The target is the chaperone NapD from Rhodospirillales, possibly a single domain of the protein.

Target sequence: MLEGKQSIISRSRRAFIRGRTPHVASLLVQAWPDGIVATEAALNAIPGVESHGAAGPGKLIVTIDVDDDTGLVEAVSRIEAAKGVITVSLVYHQMDEGDAS

Starting nanobody, numbered sequentially along the chain: EVQLVESGGGVVQPGGSLRLSCVASRIDVSKNIMAWYRQTPGNQRDWLATIFRLGLELYADSVKGRFTVSRDNAKNTVYLQMNSLRPEDTALYYCRDLTNDYWGQGTLVTVSS

Folding the sequences together gives this model.
């Protein structure tokens, strides 16, 4: 939901901000079930990271949506370091290198 | 001090394979986030692959299905297995310790018929 007013010119200028490599990824995170609620809350606190709830006992589907390679690496690093996380597996990863060839 | 030494580069024909090695000193590759990059003349270094502490591997779209990152903890070494090589893979390849922000000096890969 949009907050406040935005001009059409602002949206057009955002289309010219290129040179970053955006990443979208989905991960399967396995974590100890006893602390899963706290673990999920910790994951949701990571910039660009959202947990979409349990995919089974001790399993979370987590998405990452970040603007560059550094952000992706930092997000995954913080997911791995979160208390209770046992494994992290890739479900899906897409990157957009900006200008289409 | 930390040193990362890449090796295994060379000249290979299109469709060929190479395995690059990155031998680390003064760090433990099993506890660090390790990555591969490459650079062509006049361009910035492009990220290719990362292997994380818990073993997750992430790849750039340009190399998915062709390149595989791995490590051998006993040898304190990170590998990049490069298959189905193409002329556009010609570059200087770098190993990077992302945990401590150290770079190797690079190993040259030339893919040419």

Every statement about binding here is inferred from computed structures, and nothing has been measured.

## Trial 1: positions 54 and 98

The nanobody receives two swaps, L to Y at position 54 in CDR2 and L to Y at position 98 in CDR3, and is predicted to bind more weakly than the starting design. Originally, L54 rests against the target's E80 and hydrogen-bonds to it through the backbone, while L98 lies against the target's V73. The variant has no reliable docked position, so neither tyrosine can be blamed individually. The starting design remains the running best.

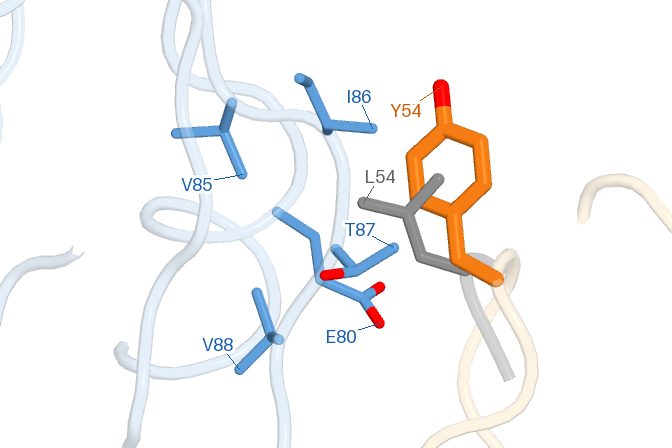
L to Y at position 54 near the target's E80 and V85 to V88, with the old side chain gray, the new one orange and target residues blue. In every panel, a dashed line is a polar contact in that particular model; the text goes by what most predictions agree on, which may be fewer bonds.

## Trial 2: position 28

Swapping D to I at position 28, in CDR1, leaves predicted binding about the same. Neither side chain makes a lasting contact with the target, which may explain why losing the charge matters little. A salt bridge appears between the binder's R53 and the target's E80 without improving the outcome, and the swap is set aside.

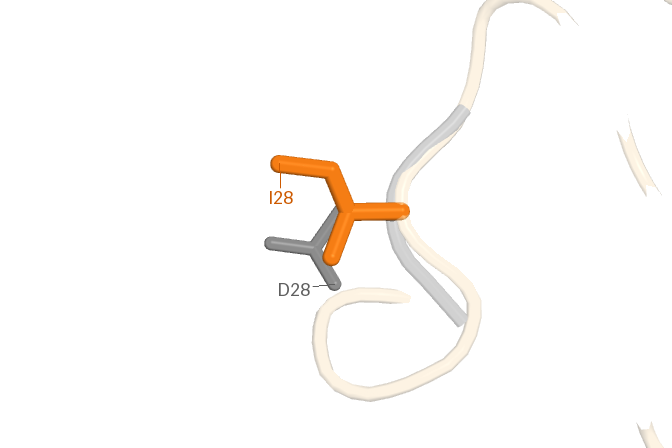
D to I at position 28, with no target residue close enough to draw.

## Trial 3: position 54

With L to F at position 54 as its only swap, the binder is predicted to bind worse. Leucine's contacts with the target's E80 give way to a complex that cannot be modelled with confidence. Since phenylalanine is also hydrophobic, the likely difficulty is the size or shape of its ring. Leucine stays.

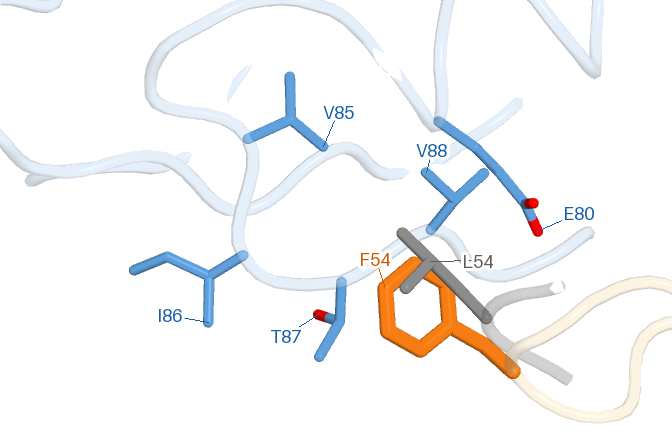
L to F at position 54, near the target's E80 and V85 to V88.

## Trial 4: positions 56 and 59

Predicted binding is weaker after two CDR2 swaps, L to F at position 56 and Y to F at position 59. In the running best, L56 sits against the target's V76, S89 and L90, and the backbone of Y59 hydrogen-bonds to the target's H93. The variant's placement is uncertain. A backbone bond does not need tyrosine's hydroxyl, so crowding at position 56 is plausible, but the effects cannot be separated. Both swaps are dropped.

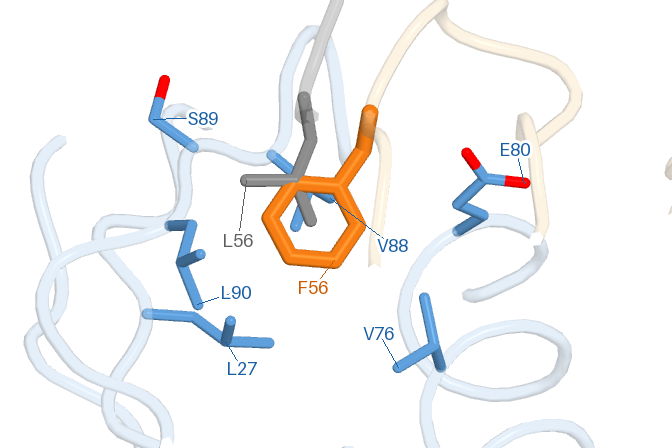
L to F at position 56, among the target's V76, V88, S89 and L90.

## Trial 5: position 55

The swap G to M at position 55, in CDR2, gives a design predicted to bind more weakly, and is not kept. Both residues only graze the target's E80, so the contacts do not explain the loss. Glycine permits backbone angles that other residues find costly, and the loop may depend on that freedom.

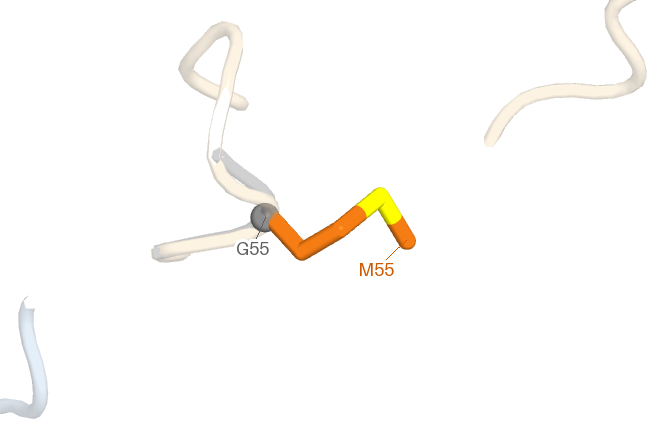
G to M at position 55, with no target residue within drawing range.

## Trial 6: positions 53 and 54

When R to Y at position 53 is combined with L to V at position 54, predicted binding is far weaker. Both original CDR2 residues hydrogen-bond to the target's E80 through their backbones, and no dependable arrangement emerges for the variant. Removing a positive charge near that glutamate could hurt, as could shortening the side chain resting on it. Neither swap is carried forward.

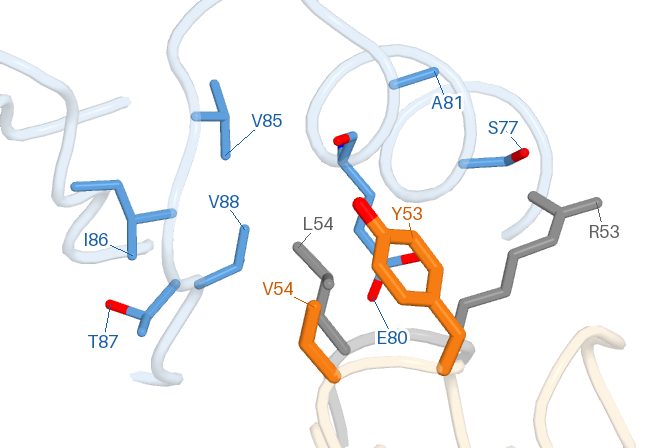
L to V at position 54 and R to Y at position 53, laid onto the earlier design's pose near the target's S77, E80, A81 and V85 to V88.

## Trial 7: positions 33 and 58

A design with I to P at position 33, in CDR1, and L to I at position 58, in CDR2, is predicted to bind more tightly. I33 lay against the target's S77, which proline only brushes. I58 keeps leucine's contacts with the target's L72 and L90 and also reaches H93, while the side chain of the binder's R53 gains a hydrogen bond to the backbone of the target's E80.

Isoleucine's branching may suit this surface, or proline may stiffen its loop helpfully. The credit cannot be divided, and both swaps enter the new running best.

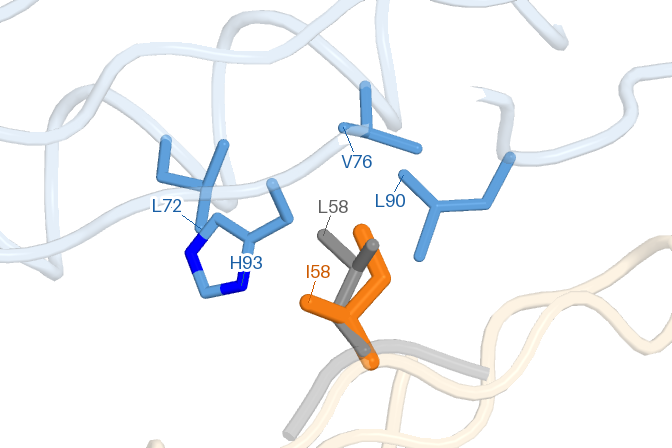
L to I at position 58, beside the target's L72, V76, L90 and H93.

## Trial 8: positions 32 and 57

Predicted binding hardly changes with N to Y at position 32, in CDR1, and E to T at position 57, in CDR2. Position 32 has no consistent contact before or after, and either residue at 57 only skims the target's L90. Both seem peripheral to the interface, and the running best stands.

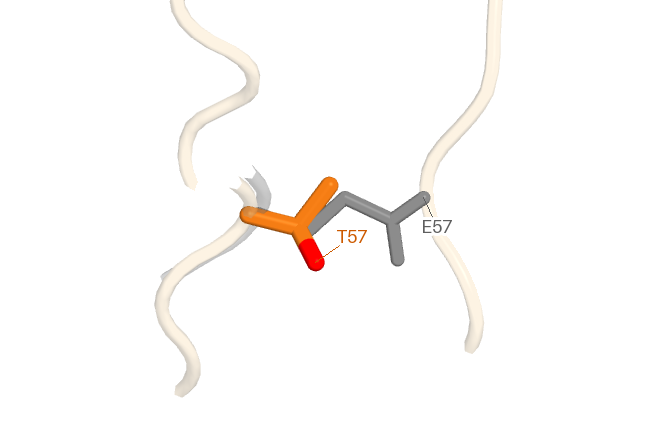
E to T at position 57, with no target residue near enough to show.

## Trial 9: positions 52 and 55

The pair F to Y at position 52 and G to K at position 55, both in CDR2, is predicted to bind worse and is discarded. F52 lies across the target's helical residues V73, V76 and E80. Tyrosine keeps the valines but loses E80, perhaps because its hydroxyl shifts the ring. K55 stays as marginal to E80 as glycine was, despite its complementary charge. Replacing that glycine was already costly in trial 5, so either swap could be responsible.

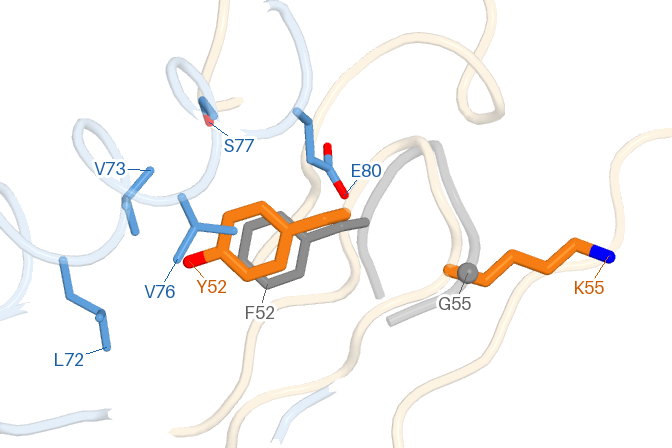
F to Y at position 52 and G to K at position 55, with the target's L72, V73, V76, S77 and E80.

## Trial 10: position 98

After L to E at position 98, predicted binding is stronger, and this variant becomes the running best. Glutamate lies against the target's V73 just as leucine did, so the contacts offer no clear reason for the gain. One possibility is that the site is partly exposed, letting the side chain's carbons cover the valine while its charged end stays in water.

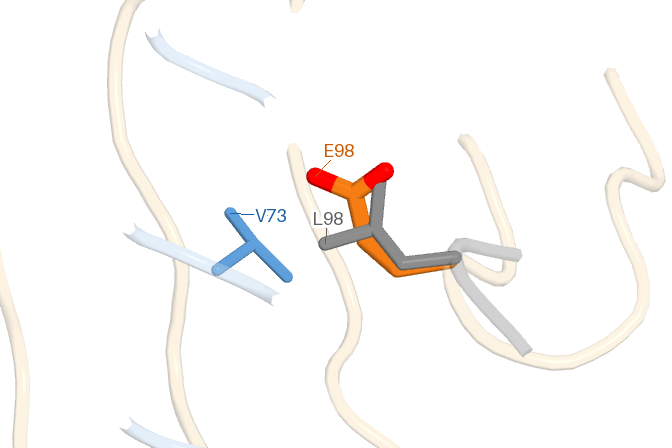
L to E at position 98, next to the target's V73.

## Trial 11: positions 57 and 98

Making E to L at position 57 together with E to L at position 98 yields a binder predicted to bind more weakly. Position 57 still barely reaches the target's L90, and position 98 still meets V73. Added packing, of the binder's W47 on the target's L72 and of I58 on L90, does not compensate. Undoing the previous trial's swap probably accounts for some of the loss, though L57 may contribute. Both glutamates remain in the running best.

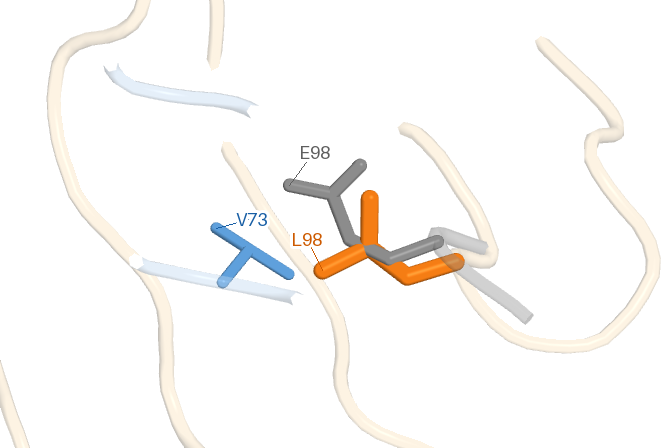
E to L at position 98, next to the target's V73.

## Trial 12: positions 52 and 53

With F to Y at position 52 and R to Y at position 53, the design is predicted to bind far worse. Y52 again holds the target's V73 and V76 but loses E80. Y53 retains its backbone bond to E80, but the bond that arginine's side chain made to the target backbone is gone. Farther away, the binder's D61 loses its hold on the target's M95, although W47 gains contact with H93. Disturbing the grip around E80 may thus shift the wider interface. Neither swap is retained.

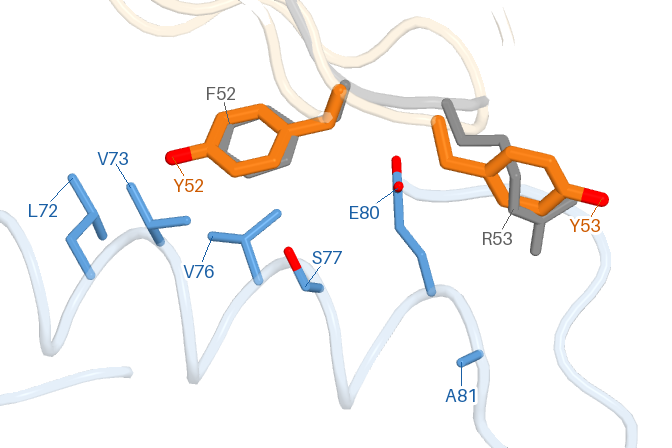
F to Y at position 52 and R to Y at position 53, near the target's V73, V76, S77, E80 and A81.

## Trial 13: positions 54 and 55

Predicted binding is much weaker for L to Y at position 54 with G to S at position 55. Y54 still leans on the target's E80 but loses the backbone hydrogen bond, and S55 has no stable contact. The binder's R53 also loses its hydrogen bonds with E80 although it is itself unchanged, which suggests that the loop is displaced. Extra packing by the binder's W47 on H93 and I58 on L90 does not offset this, and the pair is dropped.

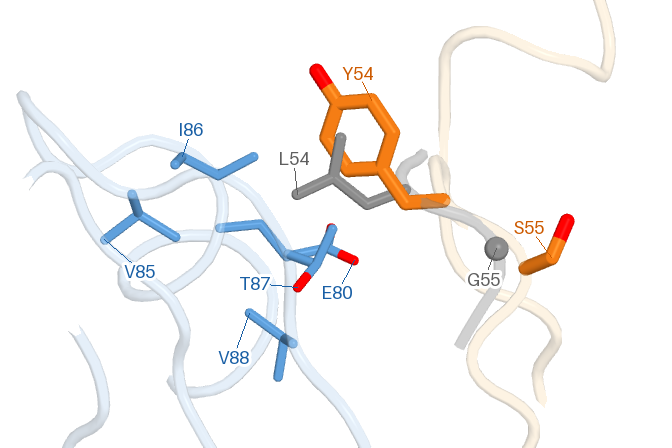
L to Y at position 54 and G to S at position 55, near the target's E80 and V85 to V88.

## Trial 14: positions 54 and 59

The binder carrying L to F at position 54 and Y to S at position 59 is predicted to bind far more weakly. F54 touches the target's E80 without leucine's backbone bond, and S59 loses the backbone bond to H93, keeping only a faint contact. The binder's I58 gains packing on L90 to no avail. The pattern echoes trial 13 and suggests that a ring at 54 holds the backbone out of place, though serine may add to the loss. The running best is unchanged.

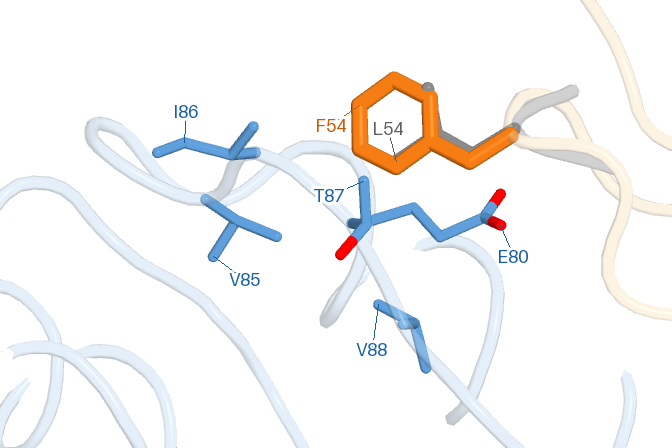
L to F at position 54, with the target's E80 and V85 to V88.

## Trial 15: positions 28 and 98

Together, D to I at position 28 and E to W at position 98 give a design predicted to bind better. I28 remains clear of the target. Where E98 met only the target's V73, W98 spreads across T70, V73 and E74 and hydrogen-bonds to E74. The binder's T50 now meets V73, and I58 gains packing on L90 while losing L72.

Tryptophan offers a broad ring and an NH donor, which suit a helix face with a valine beside a glutamate. Because the swap at 28 made little difference alone in trial 2, W98 is the likelier source of the gain. Both pass into the running best.

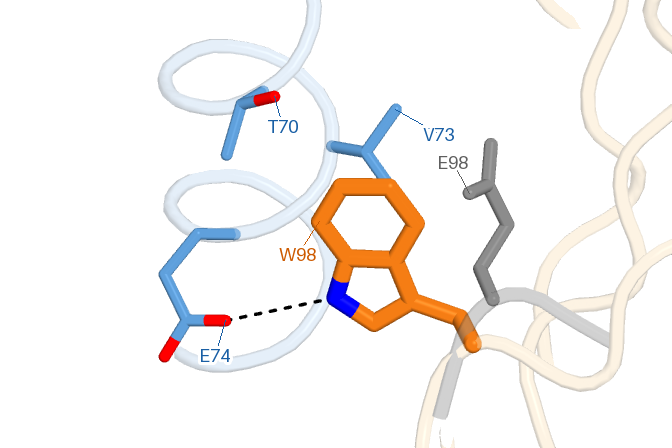
E to W at position 98, against the target's T70, V73 and E74.

## Trial 16: position 59

Y to H at position 59 has little effect on predicted binding. In the running best, Y59 only brushes the target's H93 and M95, whereas histidine restores the backbone bond to H93. The binder's P33 also gains contact with the target's V73, and D61 with Q94. These additions bring no clear advantage, so tyrosine stays.

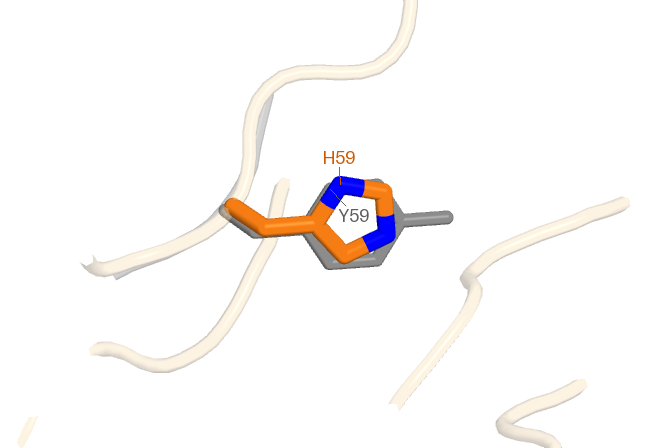
Y to H at position 59, with no target residue close enough to draw.

## Trial 17: position 32

Tested alone, N to Y at position 32 is predicted to bind about as well as the running best. As in trial 8, neither residue settles against the target, so the ring apparently has nothing to cover. The swap is not adopted.

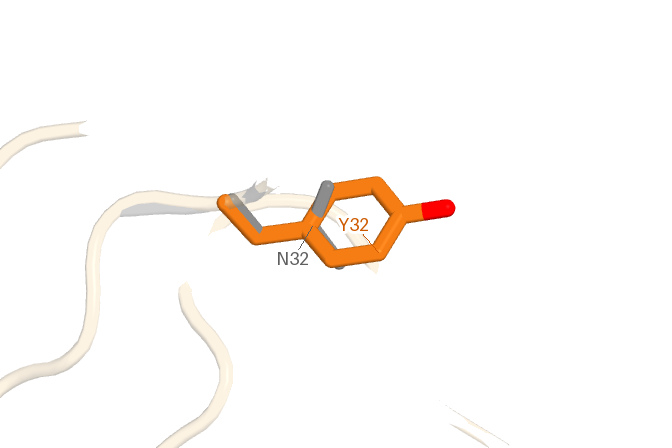
N to Y at position 32, with no target residue in drawing range.

## Trial 18: position 57

Predicted binding is essentially unchanged by E to T at position 57. Both side chains make only glancing contact with the target's L90, suggesting that the negative charge is dispensable here. The running best keeps its glutamate.

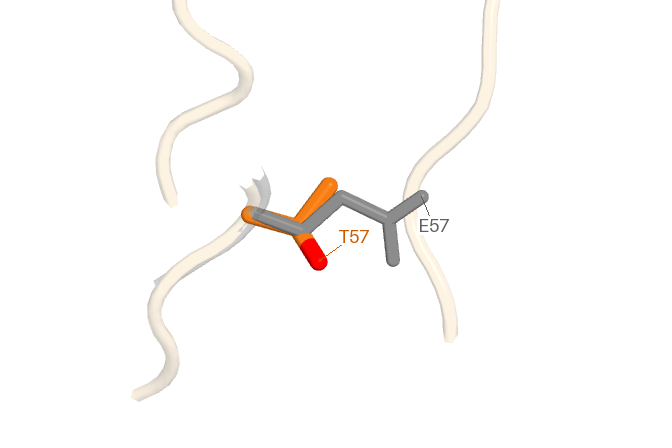
E to T at position 57, with no target residue near enough to show.

## The resulting design

The best design overall comes from trial 15. It has a confidently modelled interface and is predicted to bind far more tightly than the start. Its net swaps are D to I at position 28, I to P at position 33, L to I at position 58 and L to W at position 98.

Final sequence: EVQLVESGGGVVQPGGSLRLSCVASRIIVSKNPMAWYRQTPGNQRDWLATIFRLGLEIYADSVKGRFTVSRDNAKNTVYLQMNSLRPEDTALYYCRDWTNDYWGQGTLVTVSS

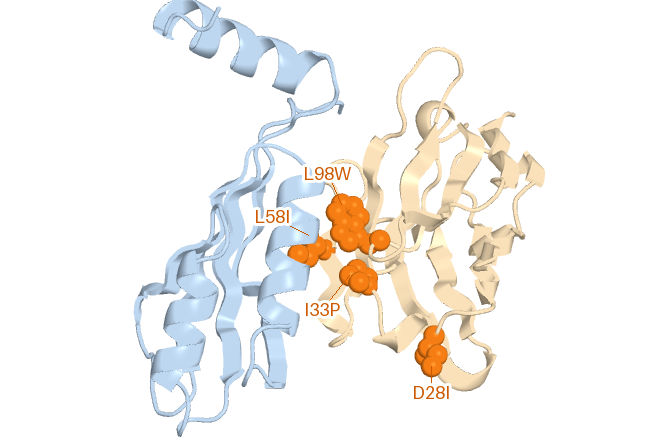
The whole final complex, with the target pale blue, the binder pale orange and the side chains that differ from the start as orange spheres.

## What the target asks of a binder

The predictions favor covering the target's helix from T70 to E80. At one end, tryptophan at binder position 98 supplies a broad surface and a hydrogen bond to E74, with T50 also meeting V73. Phenylalanine at 52 spans V73, V76 and E80. At the other end, arginine at 53 and leucine at 54 hydrogen-bond with E80, apparently helped by glycine at 55. On the target's adjacent strand, aliphatic side chains are favored, with the binder's L56 on S89 and L90 and its I58, adopted together with P33, on L90 and H93.

The framework contributes too, although no swap tests it. The binder's W47 lies on the target's H23, D69 and M95, and A60 also meets M95. Polar residues supply hydrogen bonds, from Q44 to the target's R18, D61 to M95 and K64 to H93, though D61 sits near the like charge of the target's E97.

The predictions argue against rings at binder position 54 and against replacing G55. Tyrosine at 52 or 53 and phenylalanine at 56 also look unfavorable, but appear only in combined swaps. I28, Y32, T57 and H59 make little difference. Above all, the modelled interface favors leaving residues 52 to 55 intact around E80 and seeking additional contact through position 98.